# Editing a nanobody against Killer suppression protein

The target is Killer suppression protein from the Terrabacteria group: MELTFATARLQRLFESQRELCRIHGGRCAKKLMTRLADLVAAPTLDEFRRLPGRCHELDGNRRGQLALDVEGGRRLIFSPNGSNIRRADGGLDWALVESVCVLEVVDYHD

The starting nanobody, numbered sequentially along its chain: DVQLVESGGGSVQAGGSLRLSCAASGKTSSILTVGWFRQAPGKEREGVAAGIPVFGKTYYADSVKGRFTVSLDNAENTVYLQMNSLKPEDTALYYCAASVILSPYRLDPDKYAYWGQGTQVTVSS

A model of the two together, with the target as the first chain:
């Protein structure tokens, strides 16, 4: 899928392996990069769903966003890009999502 | 709002080397992919090489693998194309291009929004 970053600061973080490791640790940094590579490689979000990380839609304040498990309770948060990506019931049609925007990395306490 | 300026083109004999430079200016912080393209007279524009800083990776057309190398100088906002073992079929107008989108189609010109004016490379036999 096509991939963008929500902010230049977030983009620069992912462009610096050293900074990514310093903030998240080496294992989490490696998994974050694997998750990004998988998002770019998958043709749709539906194809991506078959990969590890339990990708799922969020609700409440994050309605319209998705979460992807990374390491140690950390999650990659992203949103689908595009128009006409919804079913008649208003739900997201994952097979129609071909572009995503990376929003942040969060520590999700289980 | 990104401007790209190529330099370093010229004429060389087959087997020679050239180094192209691409200076980026403007809102360069949004650039996610840089690419080199070329167009010979009467031919379609084709992808030559691409660099993706987020993955620390470079990609090459099969016709130039092992001969051409892309490098980036982030401090100078400059992209380089080192061209070695040049052949007459490498003769073309070479373009620098930039994208604000990560795409799996790294050498597809339709995925690039910003383009330089081009620099001519001529390789004589």

All structures and binding outcomes here come from prediction rather than measurement.

## 1. Position 30

Would you expect S to G at position 30 to loosen the nanobody's hold on the target? No, the predicted hold is about the same. In CDR1, serine only grazes target Q11, whereas glycine makes backbone hydrogen bonds to Q11 and E15. Nearby contacts shuffle, and binder I31 loses its bond to Q11, so gains and losses may cancel. The starting design remains the current lead.

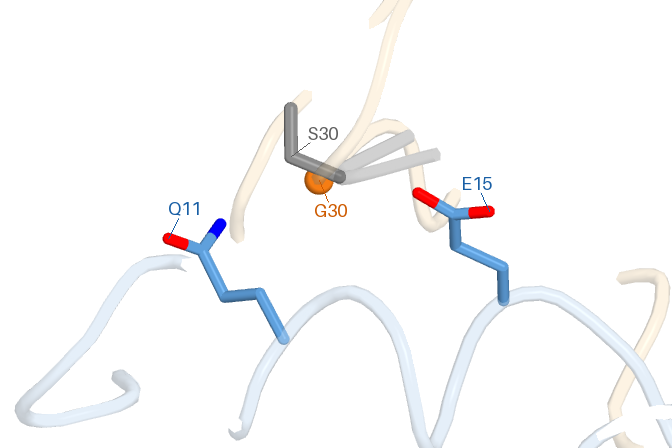
S to G at position 30 near target Q11 and E15, with the old binder overlaid on the new pose (old side chain gray, new orange, target blue). Only one of the repeated predictions is pictured each time, with dashes for its possible hydrogen bonds; a bond that most other predictions lack is treated as absent in the text.

## 2. Position 54

True or false: V to I at position 54 changes predicted binding very little. True. This CDR2 valine rests against target F5 and E15. The longer isoleucine also reaches F14, but binder P53 loses touch with E15. The trade seems even, and valine stays.

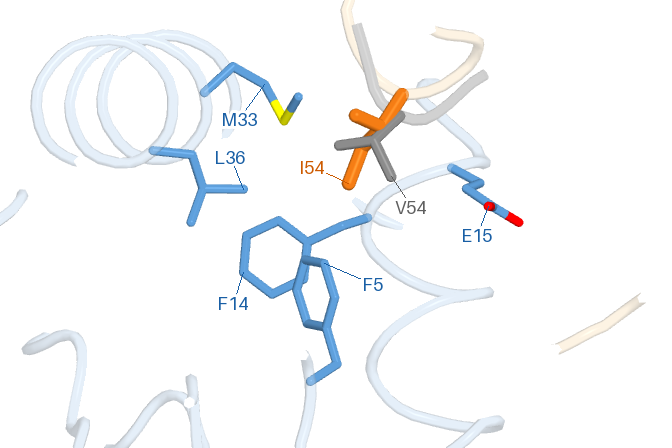
V to I at position 54, with target F5, F14, E15, M33 and L36.

## 3. Positions 29 and 106

Would a candidate with S to D at position 29 and R to P at position 106 bind less well than the current lead? No, it is predicted to bind better, and both edits carry forward. Residue 29 in CDR1 keeps its backbone hydrogen bond to target Q11, while residue 106 in CDR3 has no lasting contact before or after. Aspartate might suit the positive charge of nearby target R12, and proline might stiffen the loop, but the contacts establish neither.

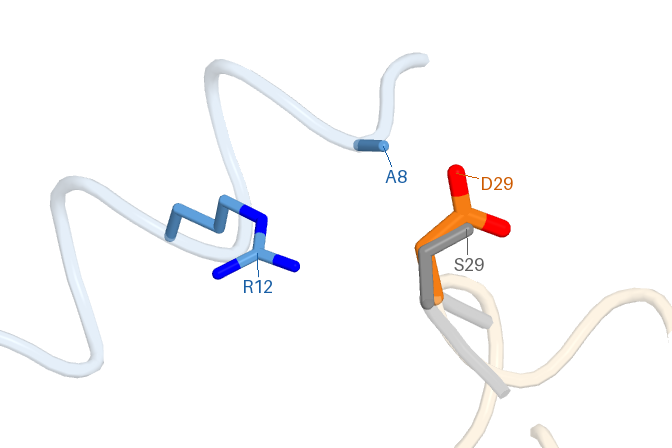
S to D at position 29, with target A8 and R12.

## 4. Position 54

Does F in place of V at position 54 make the nanobody bind more tightly? No, predicted binding is far weaker, and the edit is dropped. The ring keeps target F5 and E15 and adds F14, M33 and L36. However, binder I31 loses its bond to Q11, and P53 leaves E15. Since isoleucine is tolerated, the bulkier ring probably crowds the site despite touching more of it.

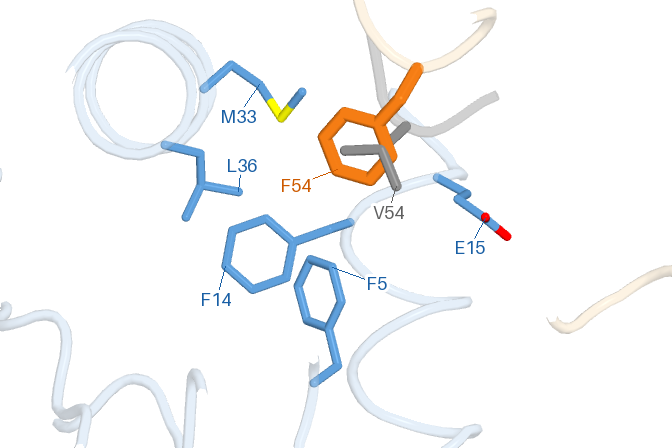
V to F at position 54, with target F5, F14, E15, M33 and L36.

## 5. Positions 32 and 101

Would you expect L to M at position 32, with I to E at position 101, to loosen the hold? Yes, the predicted hold loosens greatly, so neither is kept. In the current lead, L32 in CDR1 lies against target F5 and Q11, and I101 in CDR3 against E2 and T4. The candidate has no reliable pose. Glutamate could repel target E2, though methionine may share the blame.

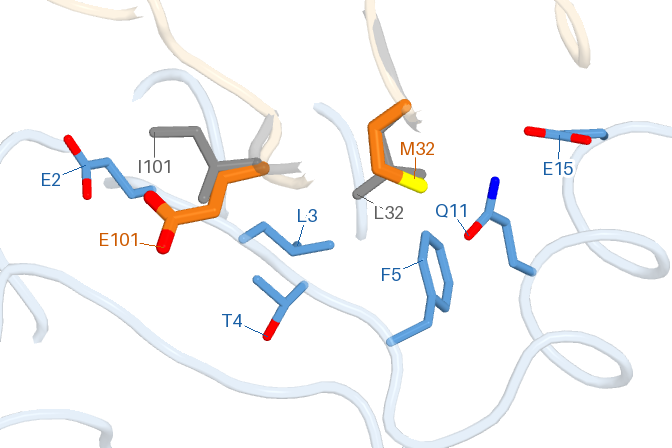
L to M at position 32 and I to E at position 101, overlaid on the earlier pose near target E2, T4, F5 and Q11.

## 6. Positions 54 and 105

True or false: V to I at position 54, with Y to K at position 105, barely alters predicted binding. True, and the current lead stands. Isoleucine again adds target F14, while binder P53 loses E15 and P104 loses V40. Neither residue at CDR3 position 105 holds a steady contact, which may explain why a charge is tolerated there.

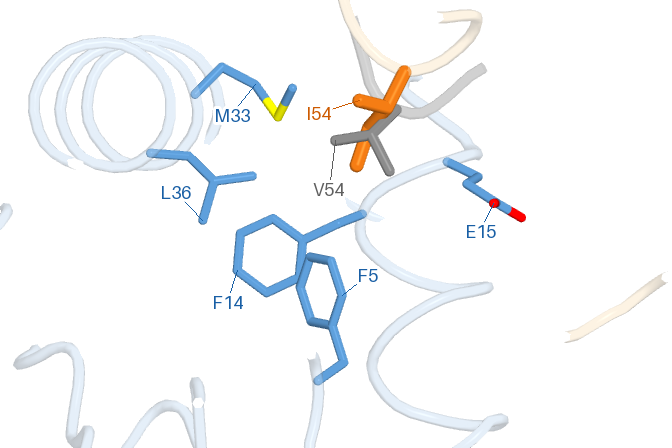
V to I at position 54, with target F5, F14, E15, M33 and L36.

## 7. Positions 100, 103 and 104

Would V to L at position 100, S to T at position 103 and P to A at position 104 together weaken binding? No, this candidate is predicted to bind better and becomes the current lead. All three sit in CDR3. Residue 100 still brushes target T4, residue 103 still brushes V40, and alanine touches V40 more lightly than proline did. These contacts do not explain the gain, and no single edit can take the credit.

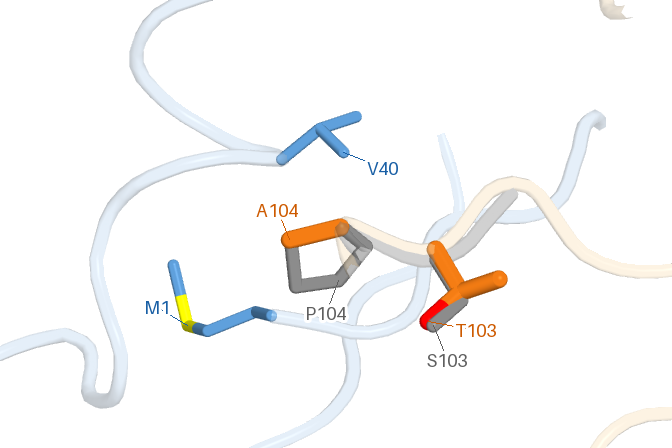
P to A at position 104 and S to T at position 103, with target M1 and V40.

## 8. Positions 30, 32 and 55

With S to L at position 30, L to T at position 32 and F to G at position 55, does the nanobody bind more tightly? No, predicted binding is much weaker, with no convincing pose, and the edits are discarded. Binder S30 only skims target Q11, but L32 meets F5 and Q11, and F55 in CDR2 covers M33, L36, A37 and V40 on a helix. Removing that ring and shrinking the leucine plausibly strips away important hydrophobic packing.

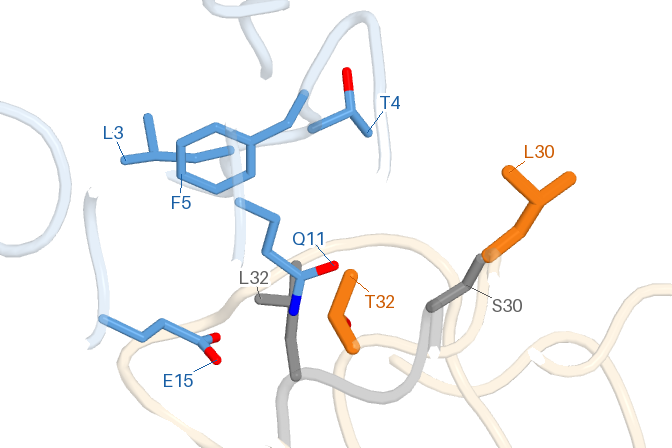
L to T at position 32 and S to L at position 30, with target F5, Q11 and E15.

## 9. Positions 29 and 103

Would you expect D to Y at position 29, with T to L at position 103, to loosen the hold? Yes, the predicted loss is large, and the current lead stays. Binder D29 bonds to target Q11 through its backbone, and T103 just reaches V40. Both replacements are bulkier and might not fit, but the candidate's pose is too uncertain to tell.

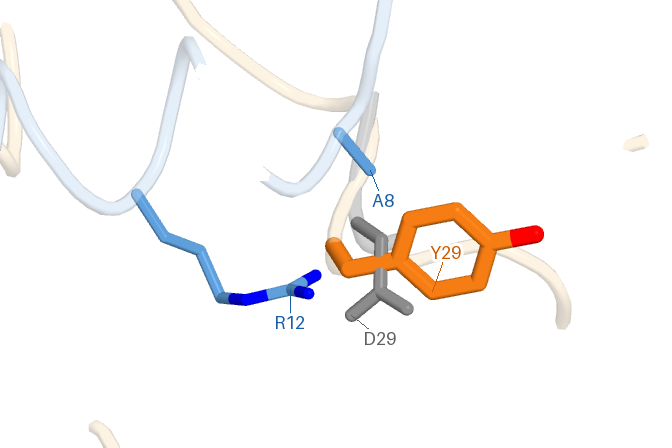
D to Y at position 29, overlaid on the earlier pose near target A8 and R12.

## 10. Positions 29, 31 and 32

True or false: D to L at position 29, I to L at position 31 and L to Y at position 32 leave predicted binding much as it was. False; it deteriorates sharply, and none is kept. All three original residues engage target Q11, and L32 also meets F5. No dependable pose emerges, perhaps because CDR1 no longer fits the helix carrying Q11.

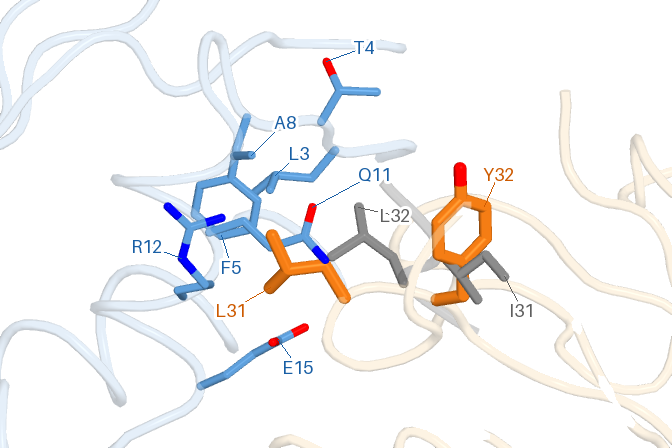
L to Y at position 32 and I to L at position 31, overlaid on the earlier pose near target F5, Q11 and E15.

## 11. Position 31

Would a candidate with I to A at position 31 bind less well than the current lead? Yes, it is predicted to, so isoleucine stays. The backbone hydrogen bond to target Q11 survives, leaving the loss unexplained by contacts. The larger side chain may support the shape of CDR1.

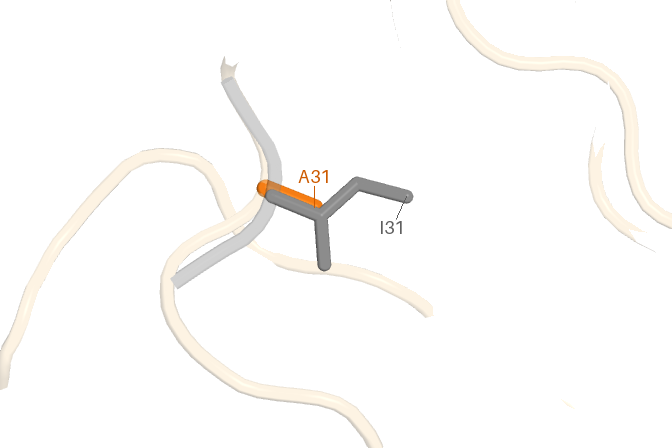
I to A at position 31, with no target residue close enough to draw.

## 12. Position 30

Does S to G at position 30 make the current lead bind more tightly? No, predicted binding is essentially unchanged, and serine stays. This time glycine, like serine, merely grazes target Q11, suggesting that the hydroxyl contributes little.

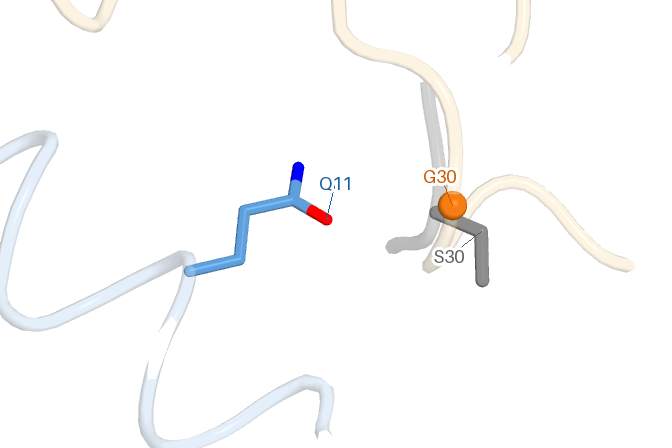
S to G at position 30, with target Q11.

## 13. Position 108

Would you expect D to A at position 108 to loosen the hold? No, the modelled hold stays about the same. This CDR3 position has no steady target contact either way, so its charge seems dispensable. The edit is not adopted.

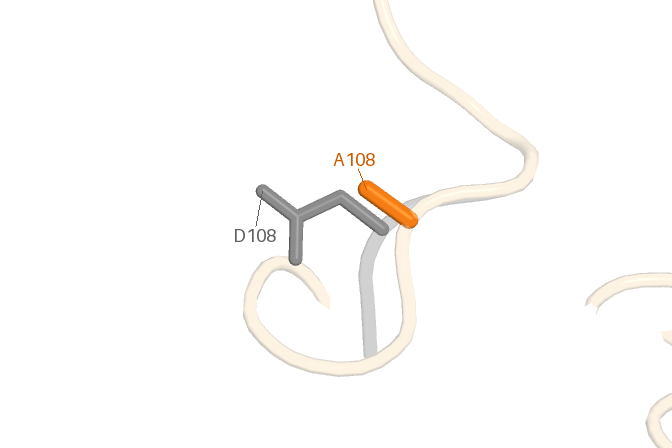
D to A at position 108, with no target residue close enough to draw.

## 14. Positions 30 and 31

True or false: S to D at position 30, with I to T at position 31, changes predicted binding very little. False; it worsens, and both are dropped. Aspartate brushes target A8 as well as Q11, and threonine preserves the backbone bond to Q11. As with alanine, losing isoleucine's hydrophobic bulk may matter, though aspartate could contribute.

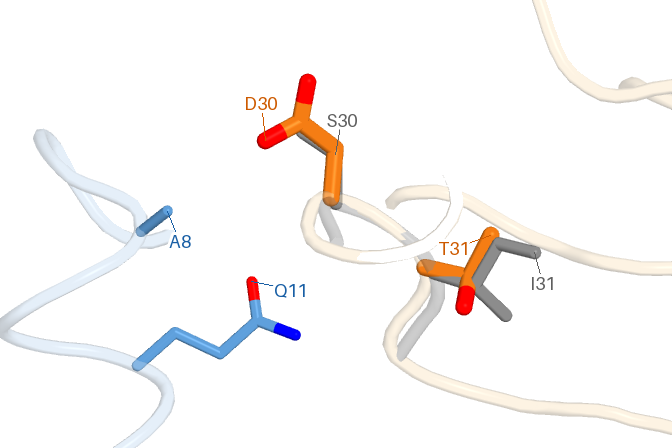
I to T at position 31 and S to D at position 30, with target A8 and Q11.

## 15. Position 33

Would T to A at position 33 make the nanobody bind less well? No, it is predicted to bind better, giving a new current lead. Neither side chain steadily touches the target, so the benefit is presumably indirect. Alanine may help CDR1 settle around neighbouring L32.

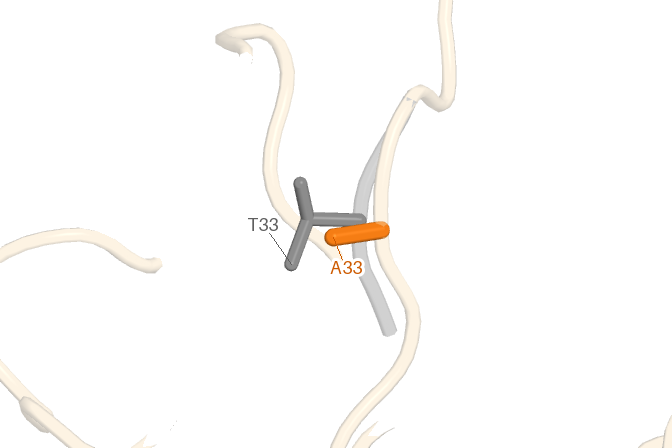
T to A at position 33, with no target residue close enough to draw.

## 16. Position 30

With alanine now at position 33, does S to G at position 30 tighten binding? No, the prediction hardly moves, and serine remains. Residue 30 still skims target Q11, while binder D29 loses its backbone bond to Q11 at no apparent cost.

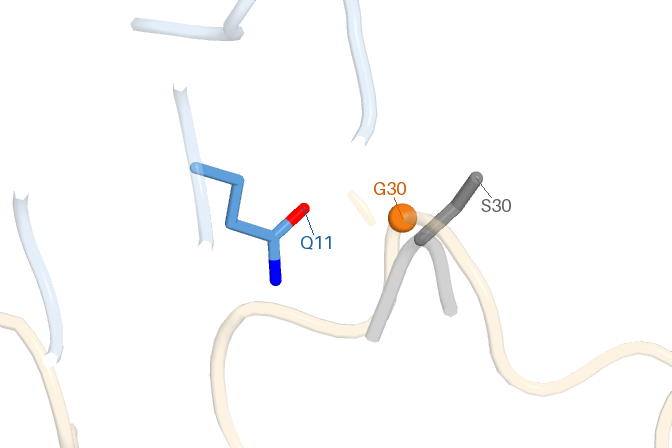
S to G at position 30, with target Q11.

## What this target wants from a binder

The best design comes from candidate 15: DVQLVESGGGSVQAGGSLRLSCAASGKTDSILAVGWFRQAPGKEREGVAAGIPVFGKTYYADSVKGRFTVSLDNAENTVYLQMNSLKPEDTALYYCAASLILTAYPLDPDKYAYWGQGTQVTVSS

It carries D29, A33, L100, T103, A104 and P106, has a confidently modelled interface, and is predicted to bind far better than the start.

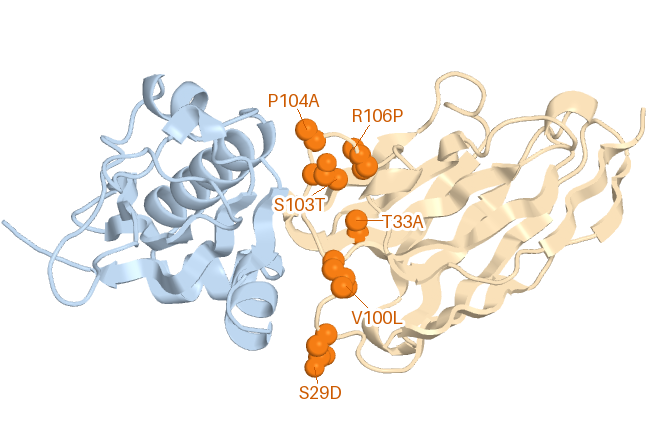
The final complex, with the target pale blue, the binder pale orange and side chains that differ from the start as orange spheres.

The predictions favor keeping a hydrophobic core bordered by polar contacts. Binder F55 lays an aromatic ring across target M33, L36, A37 and V40. Binder L102 packs against L3, F5 and V40 and pairs its backbone with that of L3. Beside it, nonpolar I101 rests on target E2, which forms a salt bridge with binder K111. In CDR1, D29 and I31 make backbone hydrogen bonds to target Q11, and L32 meets F5 and Q11. In CDR2, P53 touches target E15, and V54 touches F5 and E15.

The favored side chains are isoleucine at 31, alanine at 33, and valine or isoleucine at 54. Positions 30, 105 and 108 tolerate glycine, lysine and alanine respectively. The predictions argue against phenylalanine at 54 and a small side chain at 31. Replacing L32, F55 or I101, or adding bulk at 29 or 103, also looks risky, though those edits are tested only in combination. The gains all come from the rim of the interface or beyond it, with the core residues left intact.